# Reading an antibody interface with chorismate pyruvate-lyase, swap by swap

The target is a probable chorismate pyruvate-lyase from Cycloclasticus: MPQQVVDWLLEPNSLTVRMKNTFDEPFSVNVLGQGLAKPLLADARYLNQRPYRYALIREVQLNINNQPFVFARTTLPRKAAHHLQELTHLGDKPLGEVIFSDPRLKRVGLDLAKIGCHQLNLQTQKMLEGQPHIWARRNAYQLNKHVFLVSEFFLPALFN

The starting antibody Fv, with its heavy and light chains each numbered sequentially: VH: QVQLVQSGAEVKKPGASVKVSCKASGYTFTDYTIEWVRQAPRQGLEWMGEIRIKLNYRRLNQKFKDRVTMTRDTSTSTVYMELSSLRSEDTAVYYCARGDRVIPIEYWGQGTLVTVSS VL: DIVMTQTPLSLSVTPGQPASISCRSSQSLETNYGLNDLYWYLHKPGQPPQLLIYEASNRASGVPDRFSGSGSGTDFTLKISRVEAEDVGVYYCMQDYGDPDTFGGGTKVEIK

The predicted pose of the binder on its target:
């Protein structure tokens, strides 16, 4: 695994802050969708959630100079969504700014993978035509008693 | 069918430790949580904590956090709860239970009596 | 900690008659979606506890329909429409809204 990929995949703190510090161009968030939906089966199992139960799913692109560098998916179980209300009303604010400002935040799990681009939303997939695989991480975060997932898919622009 | 089989009764002296096992079967062990609940004689039920098996993550009742350790062995589908610095008021039946995000405490083991006496 | 207060502490019931058990929490257990993080358990003599009701009003699998749960917010009720001999034991409410999870003190149900 190339060292620059390792550095991003293993970022222990806010990915948003790392992006802002790494690139001089403007950072922005493009919200692709947010709503109640069934999570991916692997994510439901990772959270100990029954697959047929809905969770709050948020999908965004994290952009530098309006170019997508990261696709992110947040999976927030219903009880977590209730108790972590601020995470359900982010609008175009980056999730990292909200959660990493809370001293109670713990990362309780981290999975790293090289994945097929079909796991991204269709809009992001079109931007990666011809790319077979990308690096991704799945974070399990805890605030109070509630665990939720943030999966981050590192698009090629990040490494150029 | 879900089964949780616990280790047998224990008699301990004050200041000792006890380690209770809970062997799971009949389901995918890593997809669920294991909770620990105790009941002292003539008293109610008291939640001690949980372990999320896949994440290997623990949430402990602050009352016990310095004295309780929860571990799991995925190769044997077994969870362990160890309570240290035992006192007479720790005499109780200790239960493990399986749960998930909808029902935190659903299927119970048979219980393990721990008696602490001098 | 959320305190769970059950009343009465004990009931003596003639077989076939109804029973009602109250559980009150020190704070609301209701979520945004109208669900309540409230559960009922029965601890029969010589057996481990068993789940009866989850999310205040849903019967667990295999639980007879003579058991029903109701209530919201801070006030919850378990009703047994016709008490049978096998219903003897101690009934507990439990919440998982807060941290730690806490149980009520229990209600002992006996047959007259």
């Amino acid at each position: 695994m190339p060292q620059q990929v390792v550095d991003w995949l293993l970022e222990p703190n806010s990915l948003t802050v790392r992006m802002k510090n790494t690139f001089d161009e403007p950072f922005s968030v493009n919200v692709l969708g947010q709503g109640l939906a069934k999570p991916l089966l692997a994510d439901a199992r990772y959270l100990n959630q029954r697959p047929y139960r809905y969770a709050l799913i948020r999908e965004v692109q994290l952009n530098i100079n309006n170019q997508p560098f990261v696709f992110a998916r947040t999976t927030l179980p219903r009880k977590a969504a209730h108790h972590l209300q601020e995470l359900t009303h982010l609008g175009d604010k980056p999730l990292g700014e909200v959660i990493f400002s809370d001293p109670r935040l713990k990362r309780v799990g981290l999975d790293l993978a090289k994945i097929g681009c079909h796991q991204l939303n269709l809009q992001t997939q079109k931007m990666l035509e011809g790319q077979p695989h990308i690096w991704a991480r799945r974070n399990a975060y805890q605030l109070n008693k509630h665990v939720f997932l943030v999966s981050e898919f590192f698009l090629p622009a990040l490494f150029n | 069918q879900v089964q949780l089989v616990q280790s047998g009764a224990e008699v301990k002296k004050p200041g000792a430790s006890v380690k209770v096992s809970c062997k799971a079967s009949g389901y995918t062990f890593t997809d669920y949580t294991i909770e620990w609940v105790r009941q002292a004689p003539r008293q109610g039920l008291e939640w001690m904590g949980e372990i999320r098996i896949k994440l290997n993550y623990r949430r402990l009742n602050q009352k016990f956090k310095d004295r309780v350790t929860m571990t799991r062995d995925t190769s044997t589908s077994t969870v362990y709860m160890e309570l240290s610095s035992l006192r007479s008021e720790d005499t109780a039946v200790y239960y493990c239970a399986r749960g998930d995000r909808v029902i935190p405490i659903e299927y119970w083991g048979q219980g393990t009596l721990v008696t602490v006496s001098s | 900690d959320i305190v769970m207060t059950q009343t009465p502490l004990s009931l003596s019931v003639t077989p076939g008659q109804p029973a009602s058990i109250s559980c009150r929490s020190s704070q609301s257990l209701e979520t945004n979606y109208g669900l309540n993080d409230l559960y009922w358990y029965l601890h029969k003599p010589g057996q481990p506890p068993q789940l009866l009701i989850y999310e205040a009003s849903n019967r667990a699998s295999g639980v007879p329909d003579r058991f029903s749960g109701s209530g919201s917010g801070t006030d919850f009720t378990l009703k047994i429409s016709r008490v049978e001999a096998e219903d003897v034991g101690v009934y507990y409410c439990m919440q998982d809204y807060g941290d730690p999870d806490t149980f009520g003190g229990g209600t002992k149900v006996e047959i007259k």

All structures and binding effects described here come from a structure prediction model, and none has been measured in a lab.

## Around the target's K145 and K79

The first mutant is heavy R59H/light D99E, and predicted affinity falls sharply. In the starting design, heavy R59 rests against the target's K145 despite their shared positive charge, while light D99 only grazes that lysine. Easing the repulsion might seem helpful, but the mutant has no reliable modelled pose, so contacts cannot explain the loss. The starting design remains the parent, the top-ranked design so far and the base for each new mutant.

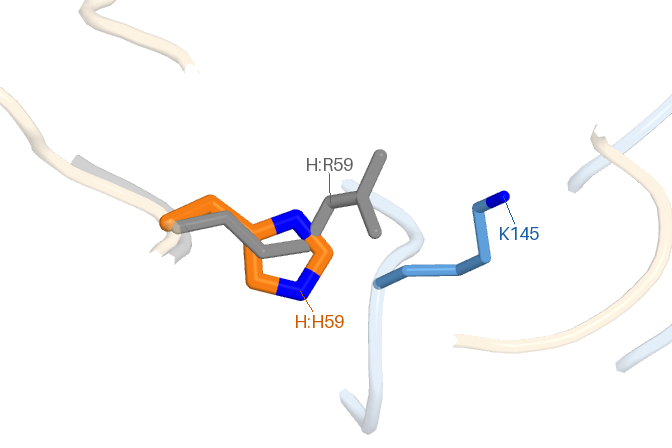
Heavy R59H laid onto the parent's pose near target K145, with the old side chain gray, the new one orange and the target blue. Only one of the repeated predictions is pictured each time, with dashes for its possible hydrogen bonds; the description keeps to bonds found in a majority of the models.

With light D37G, predicted affinity falls. The parent's aspartate lies against the target's K79 and forms a salt bridge with it. The mutant's placement is uncertain, but glycine has no side chain to offer a lysine, so the missing charge pair is a likely cause.

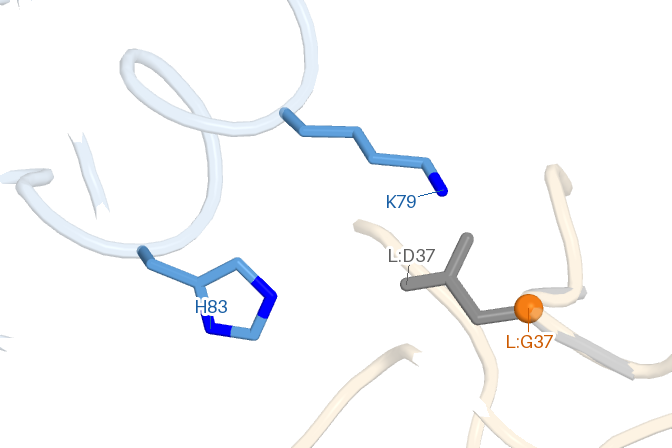
Light D37G laid onto the parent's pose, with target K79 and H83.

## Polar contacts from both chains

Heavy T33Q/light Y97H lowers predicted affinity. In the parent, heavy T33 touches the target's N48, and light Y97 hydrogen-bonds to target H82 while leaning on H82 and H83. One swap lengthens a small side chain and the other shortens an aromatic one. Without a trustworthy pose, either could be responsible.

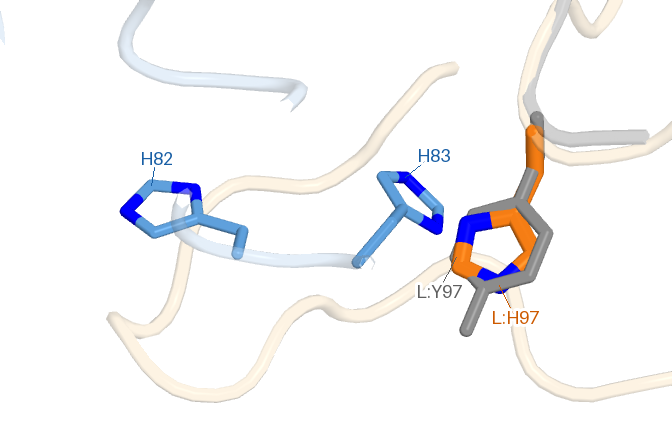
Light Y97H beside target H82 and H83.

Next comes heavy D100S, for which predicted affinity falls. This aspartate in CDR-H3 makes a salt bridge with the target's R50. The mutant cannot be placed reliably, but the result suggests that a neutral hydroxyl is a poor substitute for a carboxylate facing arginine.

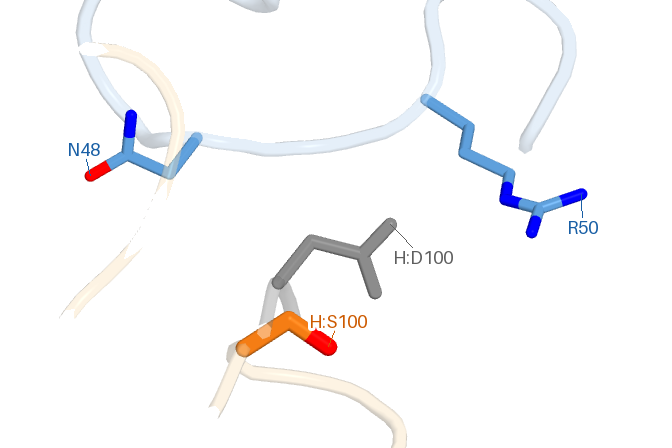
Heavy D100S with target N48 and R50.

For light E55Y/G98E, predicted affinity falls steeply. The parent pairs light E55 with the target's R53, and the backbone of light G98 hydrogen-bonds to target K145. Tyrosine cannot keep the salt bridge, and replacing glycine may crowd or reshape CDR-L3. No dependable pose emerges to separate these possibilities.

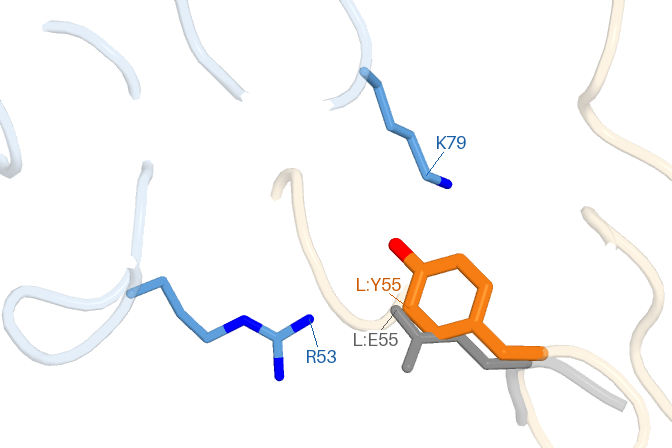
Light E55Y laid onto the parent's pose, with target R53 and K79.

Heavy D100Q/light D96Q brings a large fall in predicted affinity. Heavy D100 normally pairs with target R50, while light D96 pairs with target K79 and bonds through its backbone to target K145. The new geometry is unresolved, but glutamine, like serine before it, is polar without being charged. Losing acids that face basic residues is the probable cost.

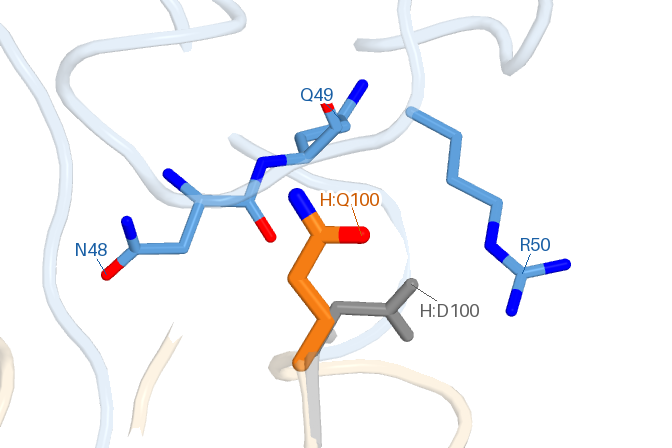
Heavy D100Q laid onto the parent's pose, with target N48, Q49 and R50.

## The heavy chain along the target's Y46 to R50

Heavy L55I makes predicted affinity fall. The leucine sits in CDR-H2 against the ring of the target's Y46. Isoleucine is similarly hydrophobic but branches closer to the backbone, so shape may matter here, although the mutant's pose is too uncertain to show how.

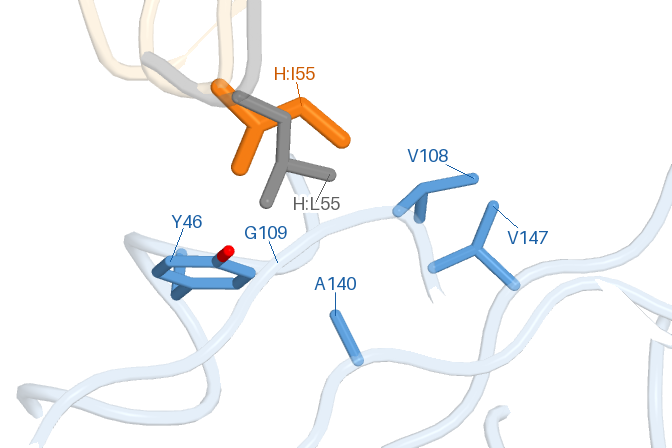
Heavy L55I among target Y46, V108, G109, A140 and V147.

With heavy Y32F/light Y39D, predicted affinity falls. Heavy Y32 only brushes the target's N48 in the parent, whereas light Y39 hydrogen-bonds to target K79. An acid near lysine sounds attractive, but aspartate may be too short to reach where tyrosine does. That remains a guess, since the swaps come together and yield no convincing pose.

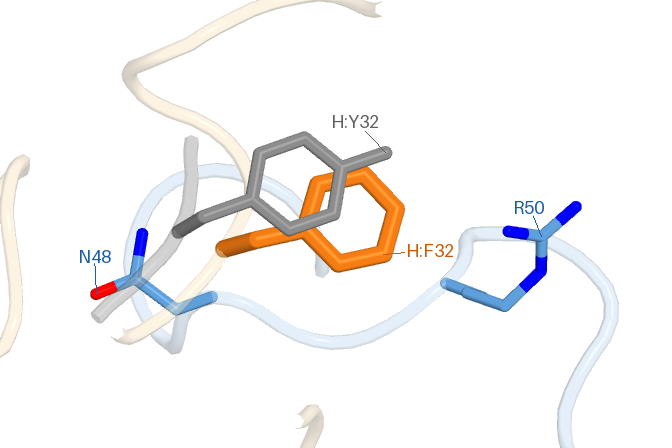
Heavy Y32F near target N48 and R50.

Heavy R101E is next, and predicted affinity rises sharply. Both residues make the same backbone-to-backbone hydrogen bond with the target's N48, but the packing shifts from target N48 and Q49 to P77. A close approach between the positive charges of heavy R98 and target R50 also disappears. The glutamate forms no salt bridge, so the gain may reflect a better overall charge match with a surface rich in arginine and lysine. This mutant becomes the parent.

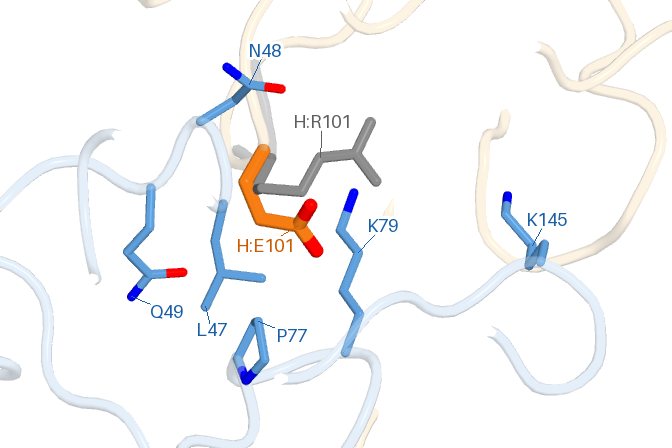
Heavy R101E with target L47, N48, Q49, P77, K79 and K145.

Heavy Y32H leaves predicted affinity about level. Histidine, like tyrosine, makes only glancing contact with the target's N48, so there seems little to gain or lose. The parent keeps its tyrosine.

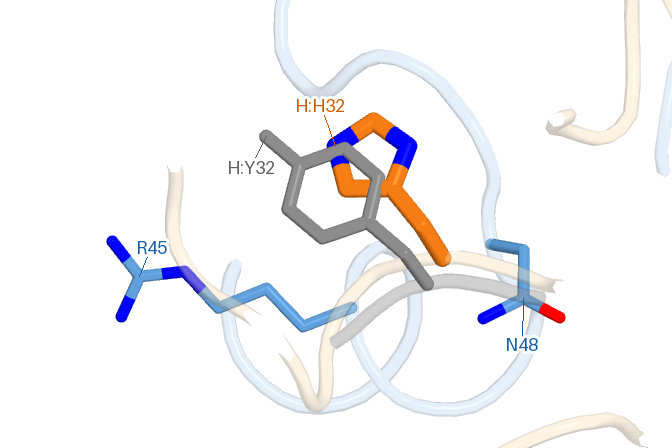
Heavy Y32H near target R45 and N48.

## CDR-L1 and the helix bearing the target's H82

With light N32S/L35Y, predicted affinity rises. Light S32 keeps the backbone and side-chain hydrogen bonds to the target's H82, though it gives up the asparagine's packing there and its bond to target Q85. Light L35 scarcely reaches target R53 and R78, whereas the tyrosine lies along R78 and K79 and hydrogen-bonds to the K79 backbone. Heavy I103 also settles against target R50.

An aromatic ring suits the long side chains of arginine and lysine, but the credit cannot be divided between the swaps. Both pass into the new parent.

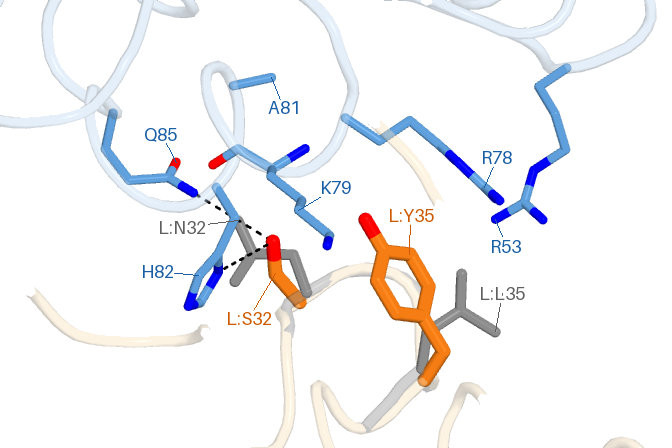
Light N32S/L35Y with target R53, R78, K79, A81, H82 and Q85.

## CDR-H2 and CDR-H3 along the target's L47 to R53

After heavy R52W, predicted affinity holds steady. The arginine hydrogen-bonds to the target's N48 and the backbone of L47, and it touches V147. Tryptophan trades those bonds for packing against the same residues. Elsewhere, heavy K54 meets target R45 and light D96 gains a salt bridge with target K145, while heavy E101 leaves target P77. The changes appear to cancel, and the swap is not kept.

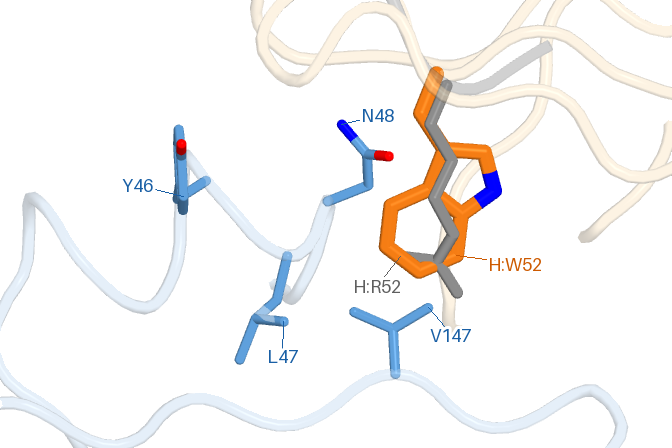
Heavy R52W with target Y46, L47, N48 and V147.

Heavy V102D raises predicted affinity. Valine simply rests against the target's R50 and R53. Aspartate preserves that contact and adds a salt bridge with R53 and a hydrogen bond to the R50 backbone, which plausibly explains the gain. Light D96 also pairs with target K145, and light S32 moves against target H82. There are apparent costs, as heavy R98 again approaches target R50 and heavy R52 loses its bond to target N48. The mutant takes over as parent.

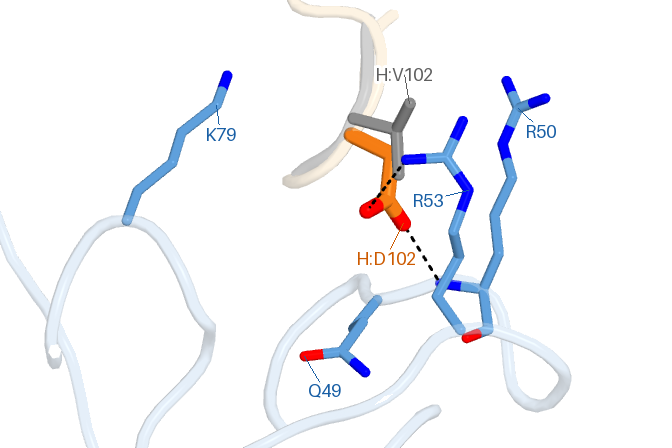
Heavy V102D with target Q49, R50, R53 and K79.

## Side-chain packing in CDR-H2 and CDR-L1

For heavy L55N/light Y33L, predicted affinity falls a long way. Heavy L55 nestles against the target's Y46 and A140, while the polar asparagine merely skims Y46 and V108. Light Y33 spreads across target L36, R78, A81 and H82, of which leucine retains only R78.

Packing by heavy T33, heavy Y57 and light S32 also thins, although light E55 gains a salt bridge with target R78. Poorer surface fit is the likely cause, with each swap's share unknown.

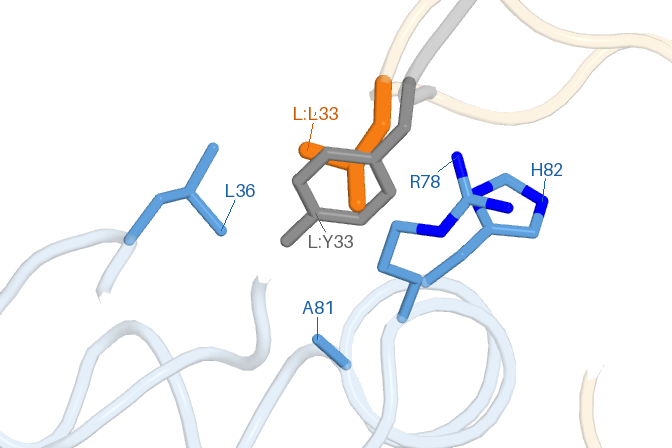
Light Y33L with target L36, R78, A81 and H82.

Heavy R52D produces a steep fall in predicted affinity. The arginine's contacts with the target's L47 backbone and V147 vanish, and the antibody adopts a different pose, in which the aspartate pairs with target R78 and hydrogen-bonds to H82. Since neutral tryptophan is tolerated here, the position probably needs reach and bulk more than positive charge. Even against a basic surface, an added acid has to fit its site.

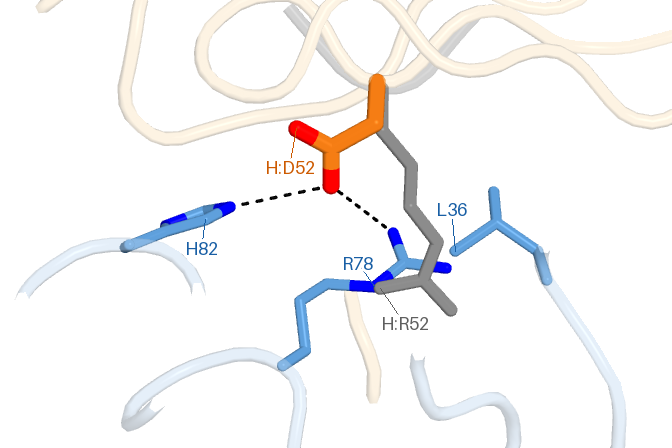
Heavy R52D with the parent laid onto the mutant's pose, showing target L36, R78 and H82.

With light Y35I, predicted affinity is essentially unchanged. Tyrosine lies along the target's R78 and K79, whereas isoleucine hardly meets R78, and light S32 stops packing against target H82. These lost contacts do not account for a level result, which cautions against crediting the ring alone for the rise with light N32S/L35Y. The parent stays as it is.

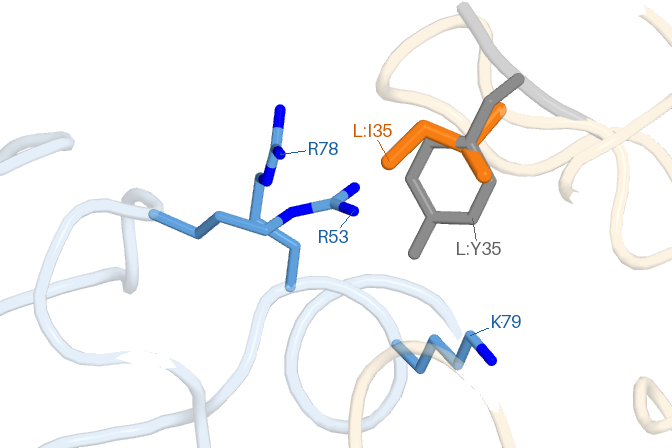
Light Y35I near target R53, R78 and K79.

Light T31L/S32N makes no clear difference to predicted affinity. Leucine keeps the threonine's contact with the target's H82 and extends to K79. The restored asparagine holds on to H82 but lacks the serine's bond to target Q85. Light E55 gains a salt bridge with target R78, while heavy E101 loses a backbone bond to target K79 and light Y33 slips off target A81 and H82. It looks like an even trade, and neither swap is retained.

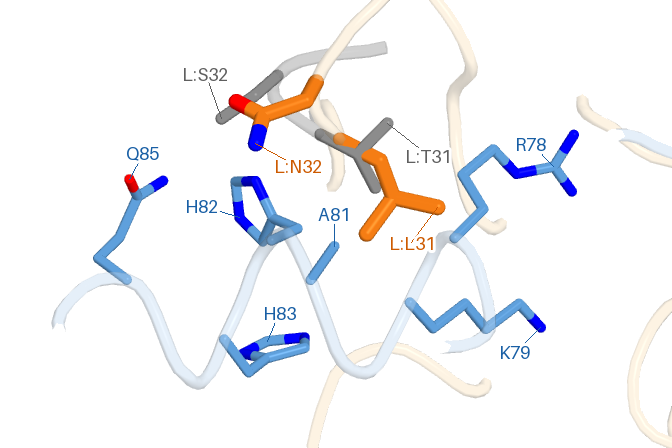
Light T31L/S32N with target R78, K79, A81, H82, H83 and Q85.

## The whole interface

The top-ranked design carries heavy R101E/V102D and light N32S/L35Y. Its predicted affinity is far above that of the starting design, and its interface is modelled with confidence.

Its sequence is: VH: QVQLVQSGAEVKKPGASVKVSCKASGYTFTDYTIEWVRQAPRQGLEWMGEIRIKLNYRRLNQKFKDRVTMTRDTSTSTVYMELSSLRSEDTAVYYCARGDEDIPIEYWGQGTLVTVSS VL: DIVMTQTPLSLSVTPGQPASISCRSSQSLETSYGYNDLYWYLHKPGQPPQLLIYEASNRASGVPDRFSGSGSGTDFTLKISRVEAEDVGVYYCMQDYGDPDTFGGGTKVEIK

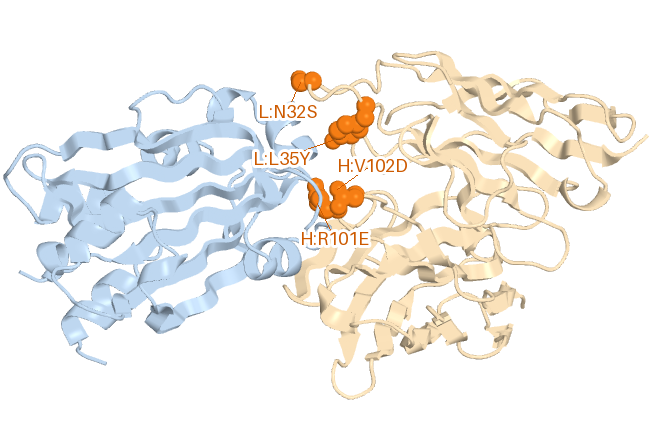
The whole final complex, with the target pale blue, the antibody pale orange and the side chains that differ from the start as orange spheres.

Above all, the predictions favor well-placed acids facing this target's basic residues. Heavy D100 and E106 pair with target R50, heavy D102 and light E55 with target R53, light D37 and D96 with target K79, and light D96 and D101 with target K145. Single swaps support acids at heavy 100, 101 and 102 and at light 37, although heavy E101 makes no salt bridge.

Around that charged center, they favor leucine at heavy 55 against target Y46 and a large side chain, arginine or tryptophan, at heavy 52. Tyrosines at light 33, 39 and 97 engage the helix bearing target K79 and H82. These look worth keeping, as do heavy R59 and light G98, though the evidence comes only from paired swaps. Heavy 32 and light 31, 32 and 35 allow some variation.

The predictions argue against neutralizing the salt-bridging acids, shrinking or reshaping the main packing residues, and putting a short aspartate where a long side chain reaches the target.